# Mutational analysis of a minibinder against a bacterial GIY-YIG domain protein

The target was a bacterial GIY-YIG domain-containing protein, and the sequence used may represent one domain of it. The site consisted of an alanine-rich helix, nearby loops and a short stretch of strand.

Target sequence: MYYIYMLRCKDGSLYTGYTNDVAARLAKHQAGEAAKYTRAKLPVELVYQEEFESKSEAMKREAAIKKLSKREKEELVK

The binder was an 80-residue helical miniprotein with this starting sequence: QEEEEEEEEEARAIIRQASITFQIAARTIKRARAKGNIKKARATIKAVRKMVRNIRRILSKADPKYSRFFERLVRDFFSQ

The predicted pose of the binder on its target:
């Protein structure tokens, strides 16, 4: 199983990623070892996730989410 | 002072998000072990240890009460 996820950063911004292990990825973000963007804005909060059968589907969804406006992303995390 | 209140809020937020991460990790590890996926369980534990190390460093700069509370969370997670 693969997942897309969204993190609320300390500055209020949203980060989008994908993973096959949400717990490990989230812990890596909190450790400051996942991405430069989130490392500067810890702590992060998991606010959204979707499950997919394949990596390809998760990657397509991640790309689609990255094209959304901030308002559209905020609608997903309600 | 406003700056001290912000530092207290940051410490509480870090601990809150760590607690949530521990809960998600515990479920993931339990499911992985039930399926015989030992590599996944170990990878999750390794990532949690890295998070713990970073949070200890951050909280060392804050009121000691936060470190004491955080260590209780750590102890509870690893006693499972």
């Amino acid at each position: 199983m693969y997942y897309i996820y969204m993190l609320r950063c300390k500055d209020g911004s949203l980060y989008t990623g994908y993973t096959n292990d949400v717990a490990a990825r989230l812990a890596k973000h909190q450790a400051g070892e996942a991405a430069k963007y989130t490392r500067a804005k810890l702590p992060v909060e998991l606010v959204y996730q979707e499950e997919f059968e394949s990596k390809s589907e998760a990657m397509k969804r991640e790309a689609a989410i990255k094209k959304l406006s901030k308002r559209e992303k905020e609608e997903l995390v309600k | 002072q406003e700056e001290e209140e912000e530092e207290e809020e940051e410490a509480r937020a870090i601990i809150r998000q760590a607690s949530i991460t521990f809960q998600i990790a515990a479920r993931t590890i339990k499911r992985a072990r039930a399926k015989g996926n030992i590599k996944k369980a170990r990878a999750t534990i390794k990532a949690v240890r890295k998070m713990v190390r970073n949070i200890r460093r951050i909280l060392s700069k804050a009121d000691p009460k936060y470190s004491r509370f955080f260590e209780r969370l750590v102890r509870d997670f690893f006693s499972q």

All structures described here, and every gain, loss or lack of change in binding, were estimated by computation rather than measured. In each round, a script introduced one or more mutations into the parent sequence, meaning the best design up to that point.

## Round 1: T21Q

T21Q, in binder helix 1, caused a large decrease in predicted affinity. In the parent sequence, Thr21 rested against Leu26 and Ala27 of the target helix. With glutamine there, the binder could not be placed reliably on the target. Threonine is short and branched, and the longer, polar glutamine probably lacked room against this nonpolar patch. Thr21 was retained.

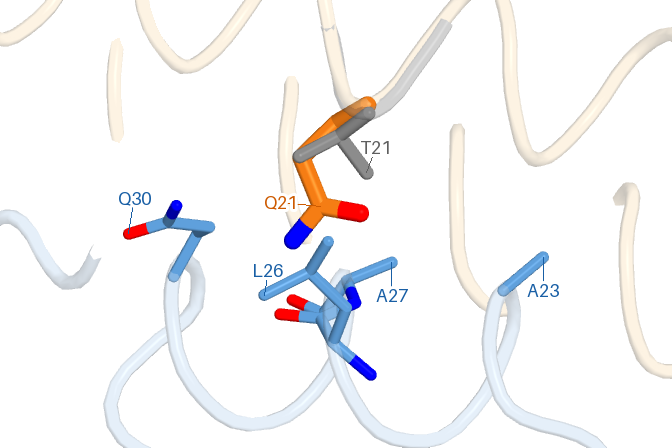
T21Q overlaid on the parent pose near target Ala23, Leu26, Ala27 and Gln30, with the old side chain in gray, the new one in orange and target residues in blue. The close-ups each come from a single predicted structure, whose polar contacts are dashed; the text follows the consensus of the predictions, so the two can differ.

## Round 2: I24L

With I24L in helix 1, computed binding went up sharply. Ile24 had contacted target Ala23, whereas Leu24 reached both Ala23 and Val22. The two side chains are the same size, but leucine branches one carbon farther from the backbone, which may have let it cover this hydrophobic patch more fully. Leucine's greater preference for helices could also have contributed. The variant became the parent sequence.

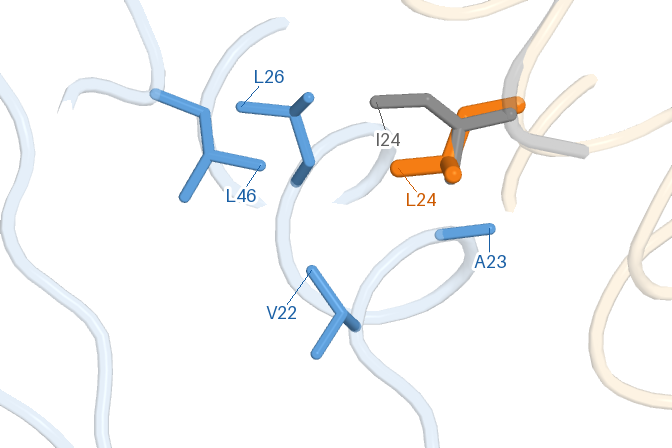
I24L beside target Val22, Ala23, Leu26 and Leu46.

## Round 3: M51S

The helix 2 mutation M51S was predicted to be very harmful. Met51 had lain across target Ala27 and Gln30, and the serine variant gave no dependable model of the complex. Methionine is long and flexible enough to fill the space above a small residue such as alanine. Serine probably left that space empty, removing nonpolar contact from the middle of the site. The mutation was discarded.

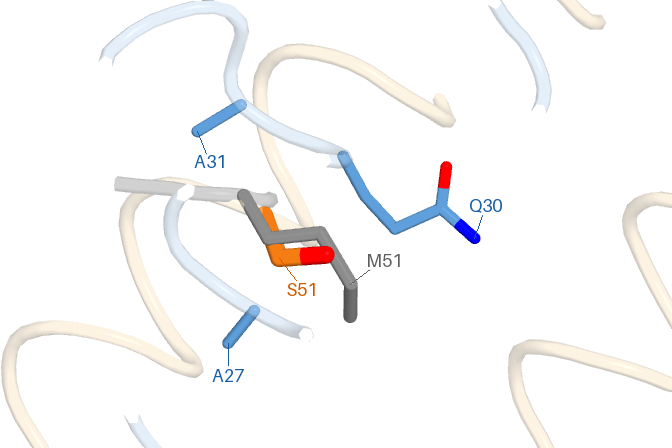
M51S with target Ala27, Gln30 and Ala31.

## Round 4: T44V, A47I and M51Y

The combination of T44V, A47I and M51Y, all in helix 2, came out far behind in the prediction. In the parent sequence, Thr44 hydrogen-bonded to target Asp21, Ala47 sat against target Ala24 and Lys28, and Met51 covered target Ala27 and Gln30. The variant had no well-defined binding mode.

Valine lacks the hydroxyl needed for the hydrogen bond, while isoleucine and tyrosine add bulk where the helices approached closely. Any of these changes could have caused the loss, and none was carried forward.

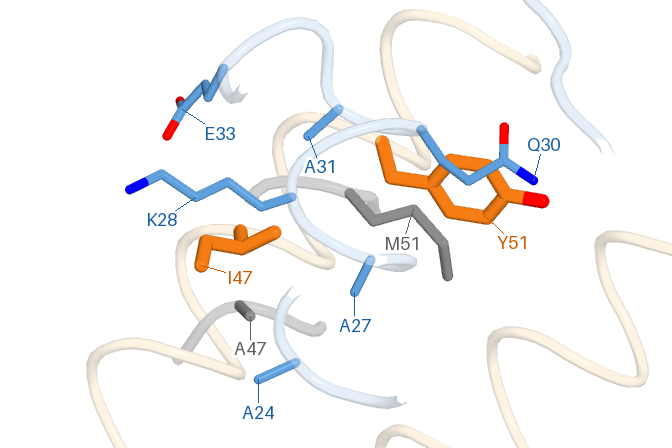
A47I and M51Y facing target Ala24, Ala27, Lys28, Gln30, Ala31 and Glu33.

## Round 5: F22M

Predicted affinity increased with F22M in helix 1. Neither Phe22 nor Met22 made a persistent contact with the target, so the contacts did not explain the gain. A flexible methionine may have altered how the binder's own helices fitted together, although this remained conjecture. F22M joined I24L in the parent sequence.

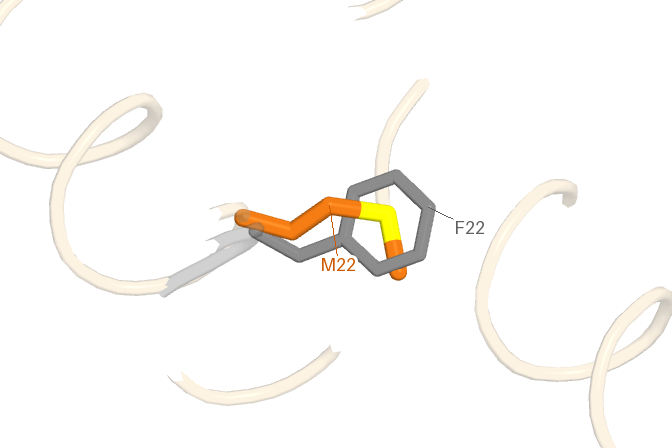
F22M, with no target residue close enough to be drawn.

## Round 6: E10L, I55F and S60K

The variant carrying E10L in helix 1, together with I55F and S60K in helix 2, was expected to be a stronger binder. Glu10 had formed a salt bridge with target Lys10, and Leu10 exchanged it for glancing contact with target Lys10, Leu42 and Pro43. Ile55 had not engaged the target consistently, but the larger Phe55 reached target Gln30 and Pro43. Binder position 60 had no lasting contact as either serine or lysine. Elsewhere, binder Thr21 gained a hydrogen bond to target Gln30.

An aromatic ring spanning the target's helix and loop was a plausible source of the gain, but no variant separated the three mutations. All three entered the parent sequence.

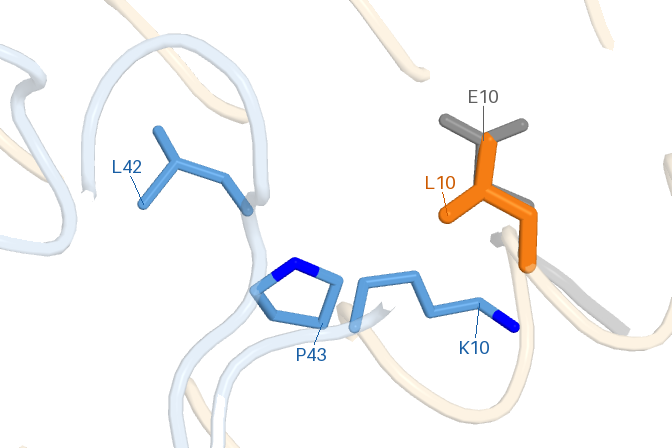
E10L near target Lys10, Leu42 and Pro43.

## Round 7: E8N

E8N left computed binding essentially unchanged. Position 8 lay in the glutamate-rich start of binder helix 1, and neither side chain interacted steadily with the target. Removing one charge outside the interface apparently mattered little, and the parent sequence kept Glu8.

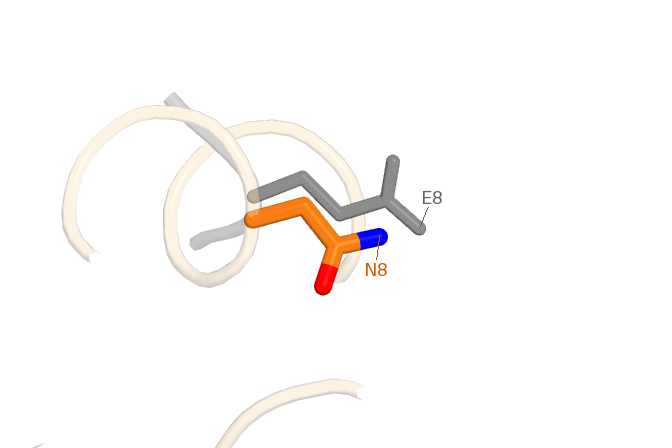
E8N, with no target residue within drawing distance.

## Round 8: L10Y, A13H and N54D

Computed binding went down steeply when L10Y and A13H in helix 1 were combined with N54D in helix 2. Tyr10 made fuller contact with target Lys10 and Pro43 than leucine had, and His13 met target Pro43 as alanine had. Asn54 had rested on target Ala31 and hydrogen-bonded to the backbone of Gln30 and Ala31, whereas Asp54 only grazed Ala31. The asparagine amide can donate hydrogen bonds to backbone carbonyls, which a charged aspartate cannot do.

Other contacts shifted as well. The binder lost the Thr44 hydrogen bond to target Asp21, the Ala47 contact with target Ala24 and the Lys50 salt bridge to target Glu33. In exchange, target Asp21 gained a hydrogen bond from binder Thr28 and a salt bridge with binder Lys40, and binder Thr21 settled against target Gln30. This pattern suggested that helix 2 had been partly unseated, possibly by N54D, although that mutation was not tested alone. The variant was dropped.

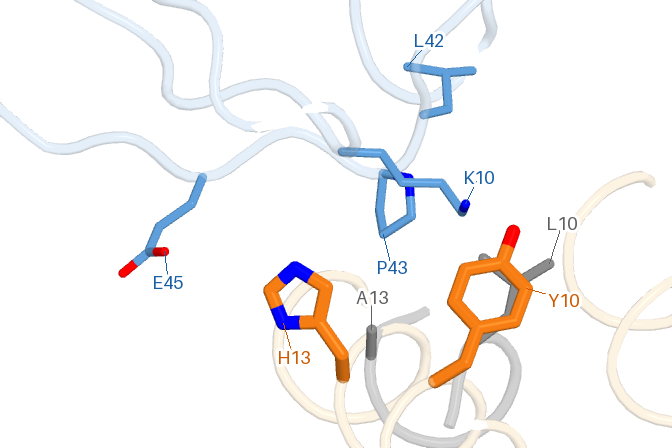
L10Y and A13H alongside target Lys10, Leu42, Pro43 and Glu45.

## Round 9: A13E

A13E, in helix 1, was predicted to be harmless but brought no benefit. Glu13 preserved the contact that alanine had made with target Pro43, while placing its negative charge near target Glu45. The position seemed open enough to accept a longer side chain, perhaps because water screened the like charges. Ala13 stayed in the parent sequence.

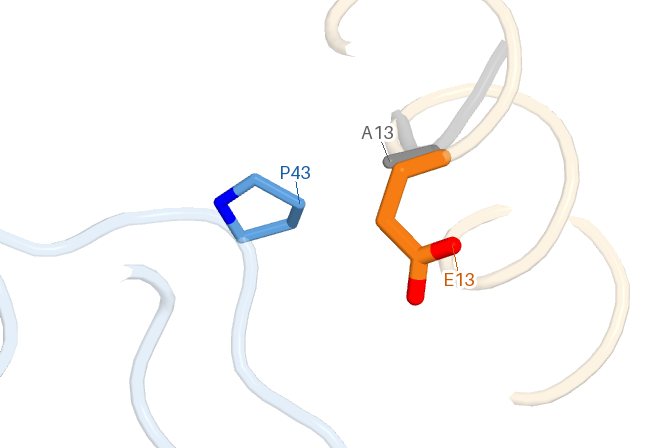
A13E next to target Pro43.

## Round 10: T21H

The T21H variant was expected to be a much weaker binder. By this stage, Thr21 in helix 1 both contacted target Leu26 and Ala27 and hydrogen-bonded to target Gln30. Histidine yielded no trustworthy arrangement of the two proteins. Like glutamine in round 1, it can form hydrogen bonds but is larger than threonine, so both results pointed to limited space at this position. The mutation was not kept.

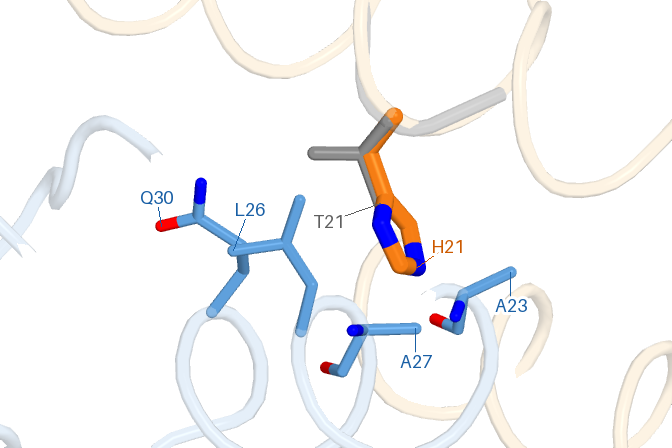
T21H overlaid on the parent pose, with target Ala23, Leu26, Ala27 and Gln30.

## Round 11: Q17H, T44Q and N54P

Together, Q17H in helix 1 and T44Q and N54P in helix 2 greatly decreased predicted affinity. Gln17 had extended along target Pro43, Val44 and Glu45. Thr44 had hydrogen-bonded to target Asp21, and Asn54 to the target backbone at Gln30 and Ala31. The variant's position on the target was too uncertain for new contacts to be assigned.

Proline removes the side-chain amide and tends to disrupt a helix, which made N54P a likely contributor. The altered shapes at positions 17 and 44 could also have mattered. The parent sequence was unchanged.

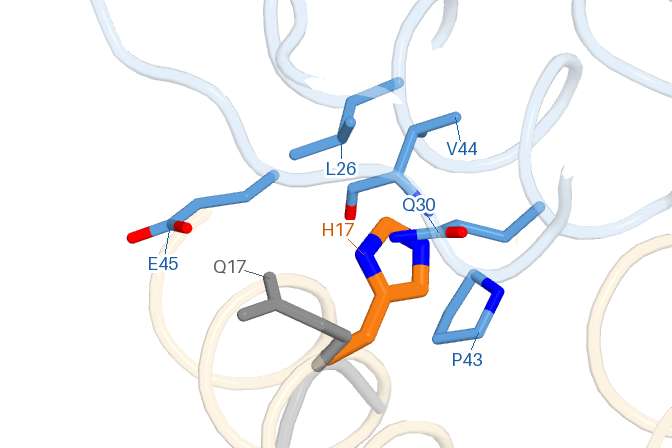
Q17H superimposed on the parent pose near target Leu26, Gln30, Pro43, Val44 and Glu45.

## Round 12: F69E

F69E, in helix 3, came out about level with the parent sequence in the prediction. Neither Phe69 nor Glu69 maintained contact with the target, which probably explained why such a drastic chemical change had so little effect. The result did not establish whether the binder's own stability was preserved. Phe69 was retained.

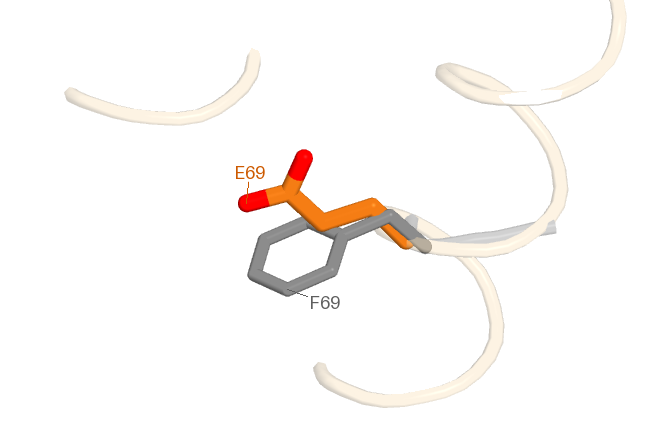
F69E, with no target residue near enough to appear.

## Round 13: T28I, A47K and V48I

Combining T28I in helix 1 with A47K and V48I in helix 2 was predicted to be highly harmful. All three original residues faced target alanines: Thr28 contacted Ala23, Ala47 contacted Ala24, and Val48 brushed Ala27. No reliable complex was obtained for the variant.

Each mutation enlarged a side chain opposite this flat surface, so crowding was a reasonable explanation. Both variants that enlarged Ala47, here and in round 4, fared poorly, but each also carried other mutations. The set was rejected.

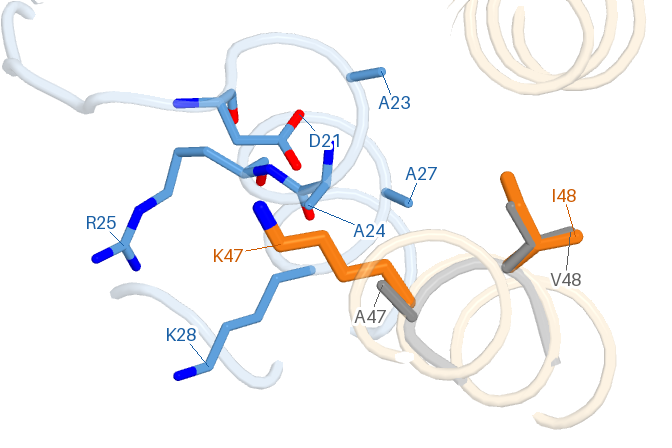
A47K and V48I overlaid on the parent pose, opposite target Asp21, Ala23, Ala24, Arg25, Ala27 and Lys28.

## Round 14: A25K

Computed binding fell by a wide margin with A25K in helix 1. Ala25 had made only marginal contact with target Ala23, yet the lysine variant could not be positioned with any certainty. Alanine's value probably lay in its small size, since a long, charged side chain may have obstructed the approach to the target or disturbed the binder's own packing. The parent sequence kept Ala25.

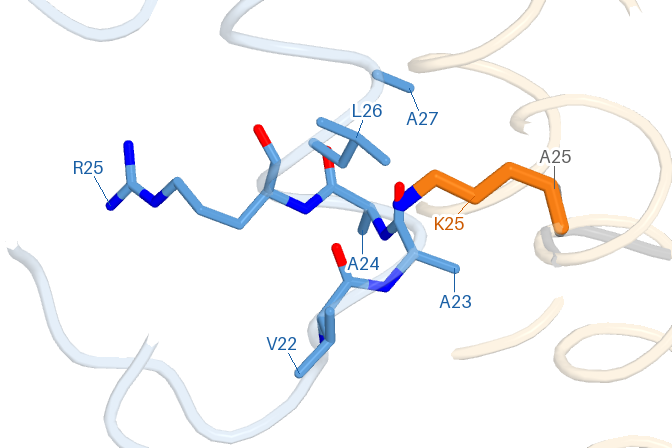
A25K superimposed on the parent pose beside target residues Val22 through Ala27.

## Round 15: K65E

The charge reversal K65E in helix 3 had no appreciable effect on predicted affinity. Neither lysine nor glutamate formed a sustained target contact there. As in round 12, the result was consistent with this part of the binder lying outside the interface. The mutation was not adopted.

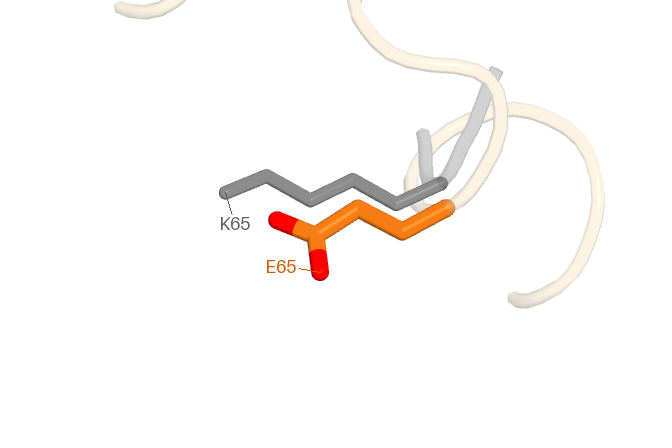
K65E, with no target residue close enough to show.

## Round 16: Q17D, L24A and K50E

A variant with Q17D and L24A in helix 1 and K50E in helix 2 came out far behind in the prediction. Gln17 had contacted target Pro43, Val44 and Glu45, Leu24 had covered target Val22 and Ala23, and Lys50 had formed a salt bridge with target Glu33. The variant produced no convincing bound structure.

Asp17 and Glu50 would be expected to bring negative charges near target Glu45 and Glu33, respectively, while Ala24 would give up most of leucine's hydrophobic surface. Their individual effects could not be separated, and all three were discarded.

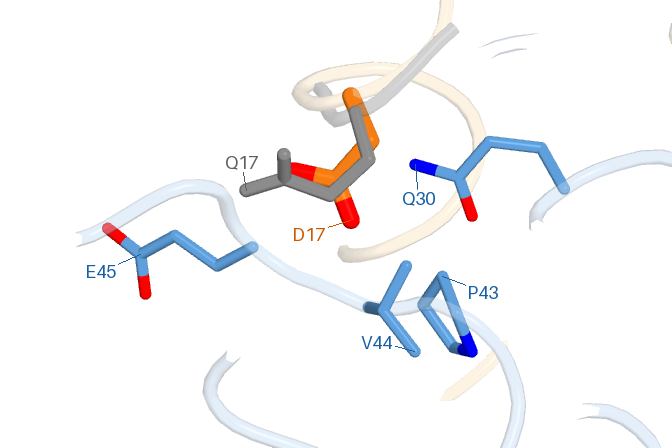
Q17D overlaid on the parent pose near target Gln30, Pro43, Val44 and Glu45.

## Final design: E10L, F22M, I24L, I55F and S60K

The best design overall was the parent sequence established in round 6. It was expected to be a much stronger binder than the starting design, and its interface was modelled with confidence.

Final sequence: QEEEEEEEELARAIIRQASITMQLAARTIKRARAKGNIKKARATIKAVRKMVRNFRRILKKADPKYSRFFERLVRDFFSQ

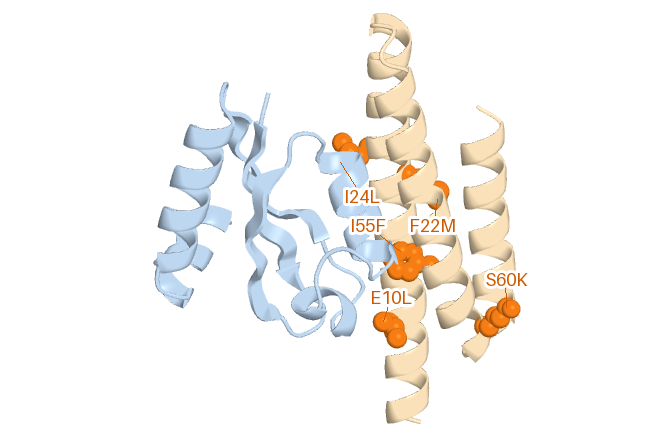
The whole final complex, with the target in pale blue, the binder in pale orange and side chains that differ from the start as orange spheres.

## What the predictions favored

The predictions favored two binder helices fitted closely against the target's alanine-rich helix. Single mutations gave the clearest evidence, supporting a compact threonine at binder position 21, leucine at 24 over target Val22 and Ala23, a small alanine at 25, and a long, nonpolar methionine at 51 over target Ala27 and Gln30. Binder Met22 was also preferred, for reasons the contacts did not reveal.

Combined mutations gave less direct support to the surrounding positions. Binder Gln17 and the aromatic Phe55 met the target around Pro43, as did Ile14, which was never varied, while compact residues at binder positions 28 and 47 faced target alanines. Helix 2 supplied a hydroxyl at 44 for target Asp21, a positive charge at 50 for target Glu33, and an amide at 54 for the backbone of target Gln30 and Ala31. Binder positions 8, 13, 65 and 69 tolerated the substitutions tried.

The predictions argued most clearly against enlarging binder residues 21 or 25, or replacing Met51 with a small polar residue. More tentatively, they disfavored added bulk at 47, proline within helix 2, and acidic side chains at 17, 50 and 54.